Client: The target is a glutaredoxin family protein from Burkholderiaceae.

Target sequence: MKNAAAAAAPLLTLYSRAWCHLCEEMLTELEPLVRAFGARVEVVDVDADPALVECYDELVPVLVYEGVELSRYRLDAERVRAALATRAA

Starting antibody Fv: VH: QVQLVQSGSELKKPGASVKVSCKASGYTFTRYSIHWVRQAPGQGLEWMGWISTLTGKPTYADDFKGRFVFSLDTSVSTAYLQISSLKAEDTAVYYCARNPMKPGGKEYWGQGTLVTVSS VL: DIVMTQSPLSLPVTPGEPASISCKSSQSLLDKYFGIIKLAWYLQKPGQSPQLLIYWVSNRASGVPDRFSGSGSGTDFTLKISRVEAEDVGVYYCKQDLGLYAFGQGTKLEIK

Computed backbone of the complex, before any changes:
Amino acid sequence: MKNAAAAAAPLLTLYSRAWCHLCEEMLTELEPLVRAFGARVEVVDVDADPALVECYDELVPVLVYEGVELSRYRLDAERVRAALATRAA
Amino acid sequence: QVQLVQSGSELKKPGASVKVSCKASGYTFTRYSIHWVRQAPGQGLEWMGWISTLTGKPTYADDFKGRFVFSLDTSVSTAYLQISSLKAEDTAVYYCARNPMKPGGKEYWGQGTLVTVSS
Amino acid sequence: DIVMTQSPLSLPVTPGEPASISCKSSQSLLDKYFGIIKLAWYLQKPGQSPQLLIYWVSNRASGVPDRFSGSGSGTDFTLKISRVEAEDVGVYYCKQDLGLYAFGQGTKLEIK
């Protein structure tokens, strides 16, 4: 379900892969933050794109917001919160 | 070379505790969760759960919530399974295993640790 | 909890003949984020730790001979061995990787 407000919502990108428990953990921990700030998460499968495999192979999960890496491996909830709070203000 | 080397077999009495170790080498320990799998004699594989080696957070299958505790010592790249209040039905081989890094990648399993609980 | 049910539980086979093992899940194994079905097959040879044969229904793991194939849809999955060889003896498990993992009961393949 999409609307004009959702299209304008902050977009977090999570570089991930299917067999990645750290990726699943980060996504689970992101959920309340995403909800609190009205943000969206796009999960990108690095294995679907050879260029992404070259960049991210052993590095997933990597969380990016507006071109800036906010976390890798382990969610830095305070940094995500700060980034989203600045945007929302 | 990636290896998971487990501690040796254990013979225990009911009511005792046991701590099985799984020492990892050949890779960055904190990048891969460690799974624990039980196999009672003559029986199939039972997935017990995993522990995040980055955060230390364990996840247990329902049948293993309680007396089974996963832990880590990241300074020596080692995961542990502790079983308290041992029962005869805990007699099994316990395996540690590491997730593959990517689709089609190799899984690595420890050699198994036989825990025998006998009066 | 997702229950995995295998049949048969015992499978005697003459060398050179085909073999087929069925696995049924109690619910869909579709991962909504990646659009893949998280069903795998493992072989545990006598005295050894389990080894991955097939992942995501039909993909052979590295080094697995092409006589092994997997198929399935919905909740019904099949592992086939086109020509059984002596080294294929062991116990075969299906496993689901959606949510909390679970193995099937195992199918013991024996040479008769």

Consultant: All structures and binding outcomes here are computer predictions, not measurements.

Client: Numbering each chain sequentially, what does light-chain Y33E do in the first round?

Consultant: It is predicted to bind more weakly. Neither version is placed reliably on the target, so contacts cannot explain the cost of this CDR-L1 mutation. The starting design remains the parent.

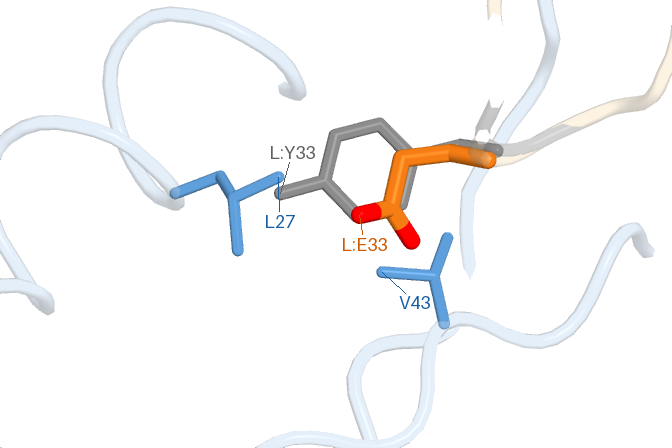
Light-chain Y33E near target Leu27 and Val43, with the old side chain gray, the new one orange and target residues blue. The close-ups each come from a single predicted structure, whose polar contacts are dashed; a bond that most other predictions lack is treated as absent in the text.

Client: What about heavy-chain M101W?

Consultant: This is expected to enhance affinity, and it becomes the parent. A defined binding arrangement emerges, with the CDR-H3 tryptophan against target Arg17, Glu58 and Val60 and its backbone hydrogen-bonded to Arg17. The broad, rigid ring may anchor the loop better than flexible methionine.

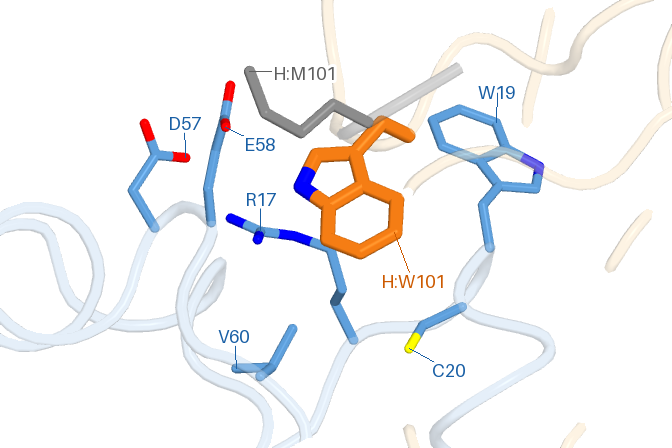
Heavy-chain M101W with target Arg17, Glu58 and Val60.

Client: And light-chain F34V?

Consultant: It is predicted to be very damaging. The parent's CDR-L1 phenylalanine rests against target Ser16, Arg17, Ala18, Val43 and Asp45, whereas the mutant has no dependable placement. Valine is probably too small to span that patch.

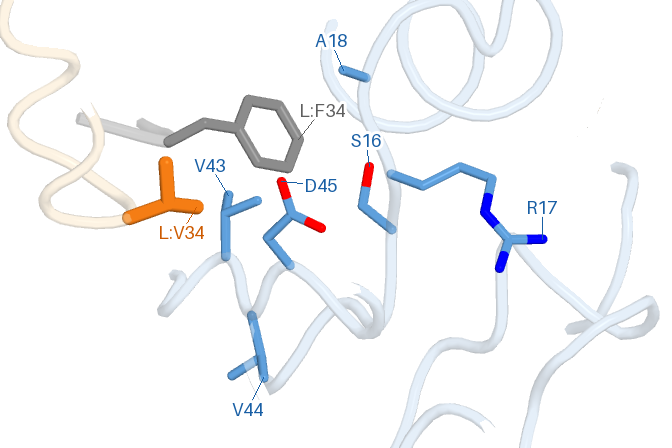
Light-chain F34V with target Ser16, Arg17, Ala18, Val43 and Asp45.

Client: How does heavy-chain K102R fare?

Consultant: Predicted binding is essentially unchanged. Either positive side chain forms a salt bridge from CDR-H3 to target Asp57. Light-chain Asp97 gains a hydrogen bond to target Trp19 without evident benefit, and the lysine stays.

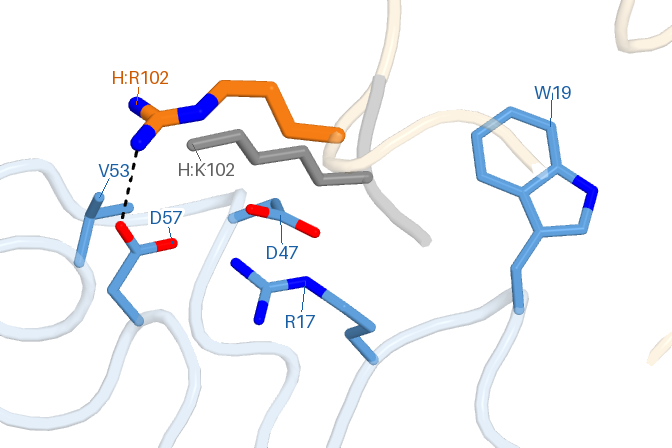
Heavy-chain K102R near target Trp19 and Asp57.

Client: What happens with light-chain F34M+Y101F?

Consultant: The pair is expected to reduce affinity sharply. It removes the ring at light-chain 34 and the hydroxyl of a CDR-L3 tyrosine that touches and hydrogen-bonds to target His21. The complex becomes uncertain, and either loss could be responsible.

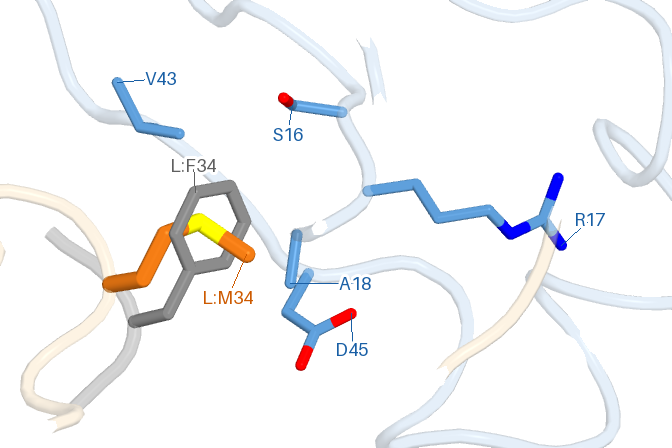
Light-chain F34M with target Ser16, Arg17, Ala18, Val43 and Asp45.

Client: And heavy-chain L54W + light-chain K38H?

Consultant: Weaker binding is predicted. In the parent, heavy-chain Leu54 in CDR-H2 meets target Leu22, Tyr73 and Arg74, while light-chain Lys38 hydrogen-bonds to the backbone of target Ala18. Tryptophan may be too bulky or histidine too short, but the mutant's placement is too uncertain to tell.

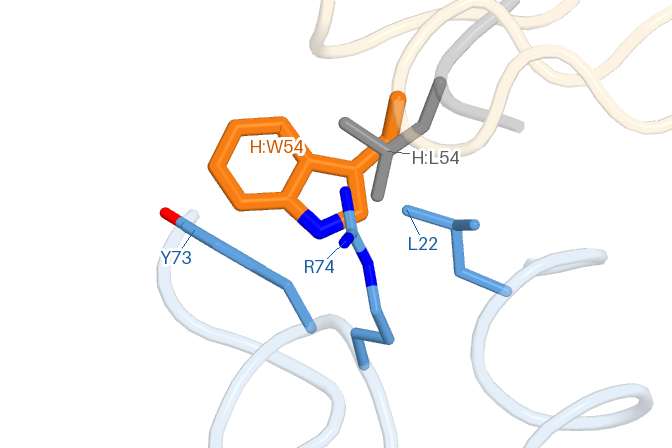
Heavy-chain L54W with target Leu22, Tyr73 and Arg74.

Client: What comes of heavy-chain S33Y+N99D?

Consultant: It is predicted to be tolerated, with no advantage, so the parent stands. Heavy-chain Tyr33 keeps serine's contact with target His21 and adds a hydrogen bond to Glu25. Heavy-chain Asp99 bonds to His21, where asparagine had no lasting partner. Losses elsewhere, including the salt bridge to target Asp57, may cancel these gains.

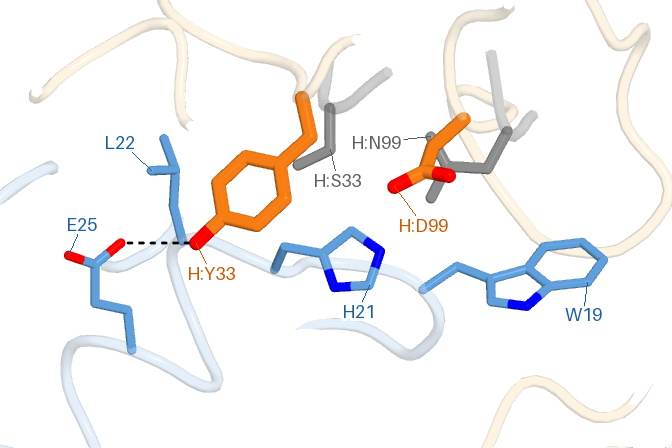
Heavy-chain S33Y+N99D with target Trp19, His21 and Glu25.

Client: What about heavy-chain L54Y?

Consultant: This mutant is predicted to bind more tightly and becomes the parent. Tyrosine lies against target Leu22, Tyr73 and Arg74 as leucine does, though without the backbone hydrogen bond to Arg74. Its flat ring plausibly suits these hydrophobic, aromatic and cationic neighbors. Target Glu58 also trades contact with heavy-chain Arg31 for a hydrogen bond to heavy-chain Tyr32.

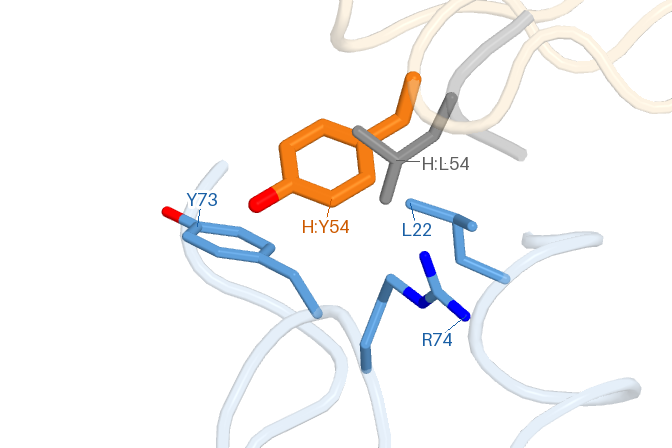
Heavy-chain L54Y with target Leu22, Tyr73 and Arg74.

Client: And heavy-chain P100I?

Consultant: It is expected to help, and is carried forward. Both residues touch target Trp19, which now meets heavy-chain Pro103 instead of Asn99, while heavy-chain Trp101 loses contact with target Glu58. Isoleucine may fit the Trp19 ring better, or removing proline may let CDR-H3 settle differently.

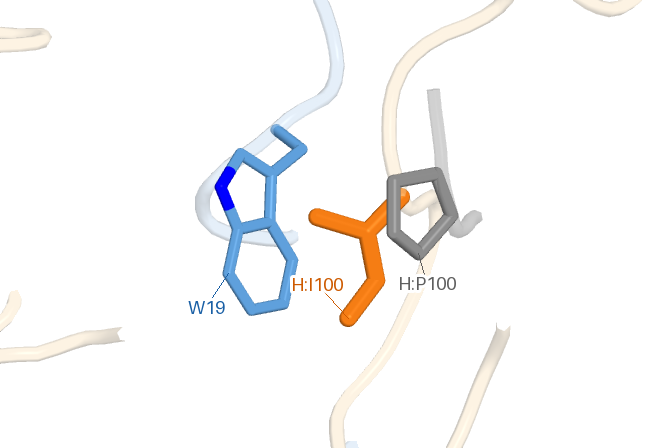
Heavy-chain P100I beside target Trp19.

Client: How does the round with heavy-chain S52V + light-chain Y33N go?

Consultant: Much tighter binding is predicted, and both mutations enter the parent. Serine only grazes target Leu22 and Glu25, but valine sits against both and His21, perhaps filling a gap with nonpolar bulk. Glu25 also gains a hydrogen bond from heavy-chain Thr55 and contact with heavy-chain Lys57. Light-chain Asn33 keeps tyrosine's contact with target Val43 but loses Leu27. Neither mutation can be credited alone.

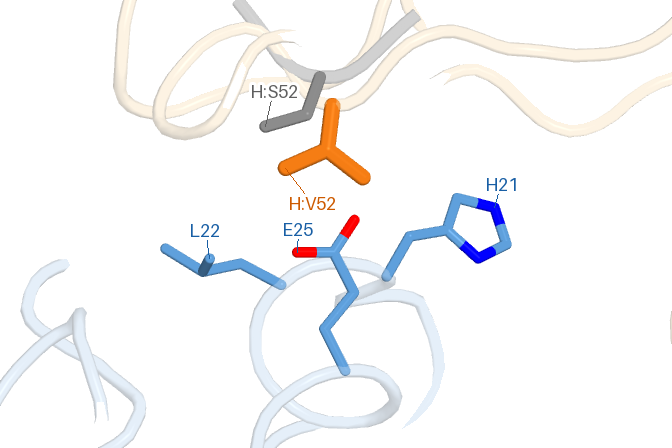
Heavy-chain S52V with target His21, Leu22 and Glu25.

Client: What does heavy-chain N99D do by itself?

Consultant: Expected affinity stays level, so it is not kept. Both side chains merely brush target Trp19 and His21, apparently leaving the added charge little to do.

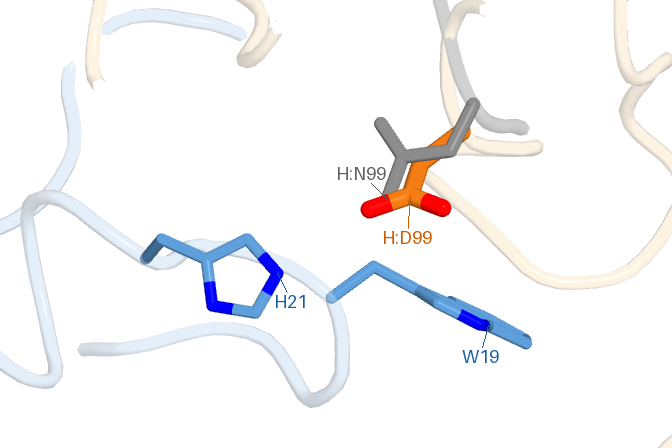
Heavy-chain N99D near target Trp19 and His21.

Client: And heavy-chain W50Q+P103V?

Consultant: That is expected to hurt badly. Glutamine offers target His21 a hydrogen bond in place of tryptophan's broad contact. Valine retains proline's contact with target Asp47 but loses Trp19, and the bond from heavy-chain Tyr32 to target Glu58 disappears. Poorer coverage of the two target rings is a plausible cause, though the mutations' effects cannot be separated.

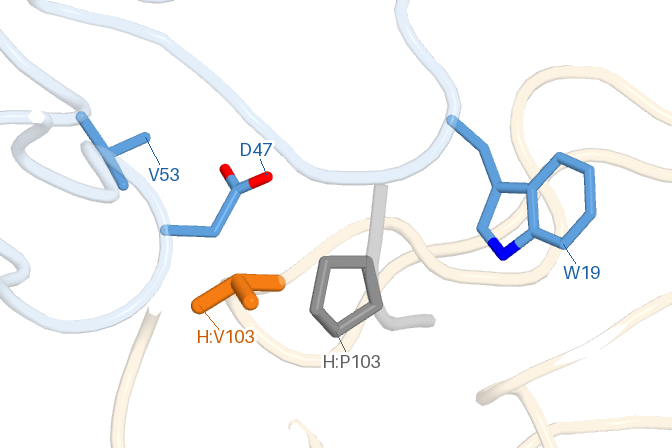
Heavy-chain P103V with target Trp19 and Asp47.

Client: What about heavy-chain R31T + light-chain D97E?

Consultant: The pair is predicted to be neutral and is left behind. Heavy-chain 31 switches from target Tyr73 to Glu58, and the longer light-chain glutamate hydrogen-bonds to target Trp19, which aspartate hardly reaches. Target His21 swaps its hydrogen bond from light-chain Tyr101 to heavy-chain His35. These exchanges seem to balance.

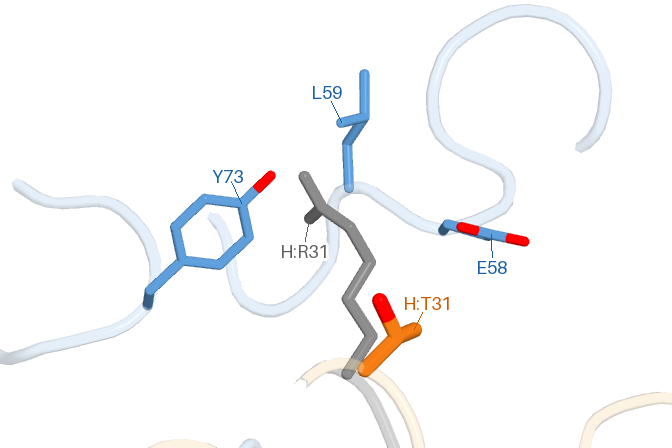
Heavy-chain R31T with target Glu58 and Tyr73.

Client: How about light-chain F34N?

Consultant: It is predicted to bind far more weakly. Small, polar asparagine holds none of phenylalanine's contacts. The light chain also loses its neighboring contact with target Val43 and its hydrogen bonds to Ala18 and His21, suggesting that the ring steadies the surrounding loops.

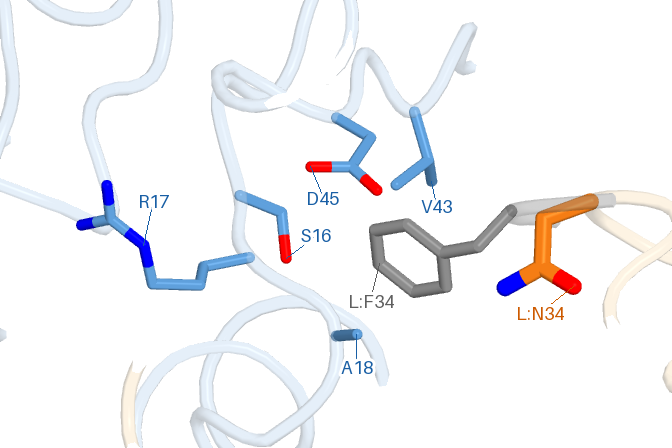
Light-chain F34N with target Ser16, Arg17, Ala18, Val43 and Asp45.

Client: And heavy-chain K57Y + light-chain Y55L?

Consultant: Together they are expected to reduce affinity greatly. Heavy-chain 57 nearly loses touch with target Glu25, as does light-chain framework position 55 with target Trp19. Heavy-chain Pro103 also leaves Trp19, and light-chain Lys38 loses its bond to target Ala18. The missing positive charge, the missing ring at 55, or both could matter.

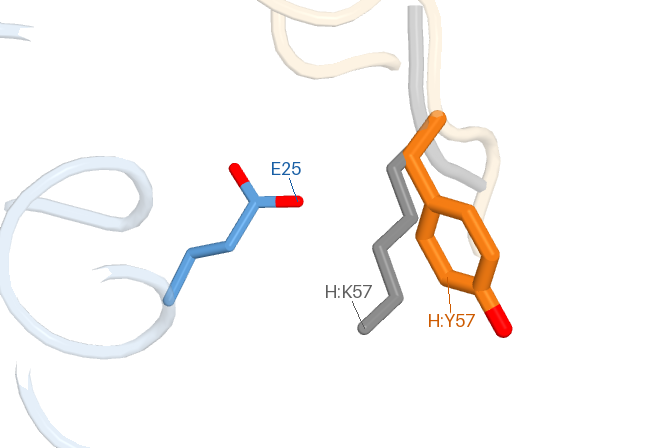
Heavy-chain K57Y beside target Glu25.

Client: What does light-chain F34Y do?

Consultant: It is predicted to be tolerated without improving binding, so phenylalanine stays. Tyrosine covers the same patch and adds hydrogen bonds to target Ser16 and the Arg17 backbone. Those may only repay the cost of taking its hydroxyl out of water.

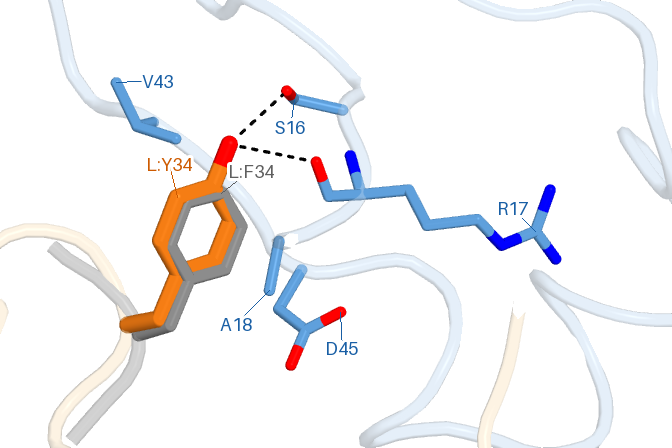
Light-chain F34Y with target Ser16, Arg17, Ala18, Val43 and Asp45.

Client: And light-chain Y55F?

Consultant: Little change in affinity is expected, and the parent is retained. Either ring rests against target Trp19, so the hydroxyl appears dispensable.

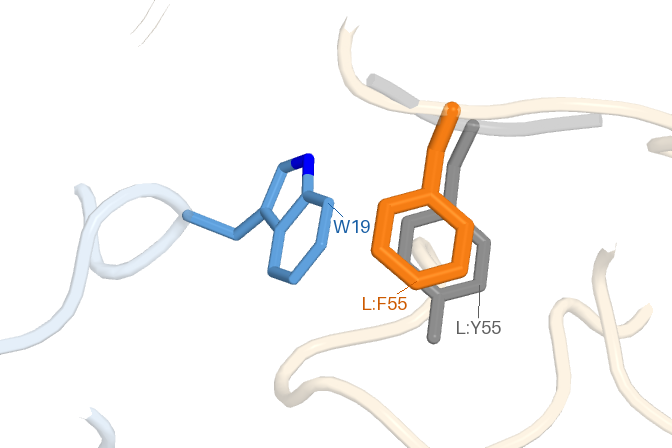
Light-chain Y55F beside target Trp19.

Client: Which design comes out best overall?

Consultant: The one carrying heavy-chain S52V+L54Y+P100I+M101W and light-chain Y33N. It is predicted to bind far more tightly than the start, with a confidently modelled interface.

Its sequence: VH: QVQLVQSGSELKKPGASVKVSCKASGYTFTRYSIHWVRQAPGQGLEWMGWIVTYTGKPTYADDFKGRFVFSLDTSVSTAYLQISSLKAEDTAVYYCARNIWKPGGKEYWGQGTLVTVSS VL: DIVMTQSPLSLPVTPGEPASISCKSSQSLLDKNFGIIKLAWYLQKPGQSPQLLIYWVSNRASGVPDRFSGSGSGTDFTLKISRVEAEDVGVYYCKQDLGLYAFGQGTKLEIK

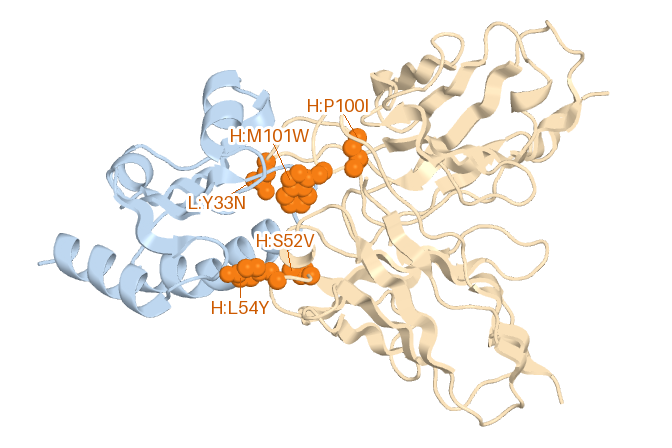
The whole final complex, with the target pale blue, the binder pale orange and side chains that differ from the start as orange spheres.

Client: So what does this target want from a binder?

Consultant: The predictions favor broad aromatic and nonpolar contact. The clearest case is light-chain 34, where phenylalanine or tyrosine covers the patch around target Ala18 and Val43. On the heavy chain, they favor tryptophan at 101 against target Arg17 and Val60, tyrosine at 54 against target Leu22, Tyr73 and Arg74, and isoleucine at 100 against target Trp19.

Paired mutations give less certain support to heavy-chain Trp50 and Val52 beside target His21, heavy-chain Lys57 near target Glu25, and light-chain Asn33 by target Val43. The same goes for heavy-chain Pro103 and an aromatic at light-chain 55 around target Trp19, and for the hydrogen bonds of light-chain Lys38 and Tyr101.

The predictions argue against glutamate at light-chain 33 and against nonaromatic replacements at light-chain 34. Avoid assuming that an extra hydrogen bond will help, since several appear here with no predicted gain in affinity.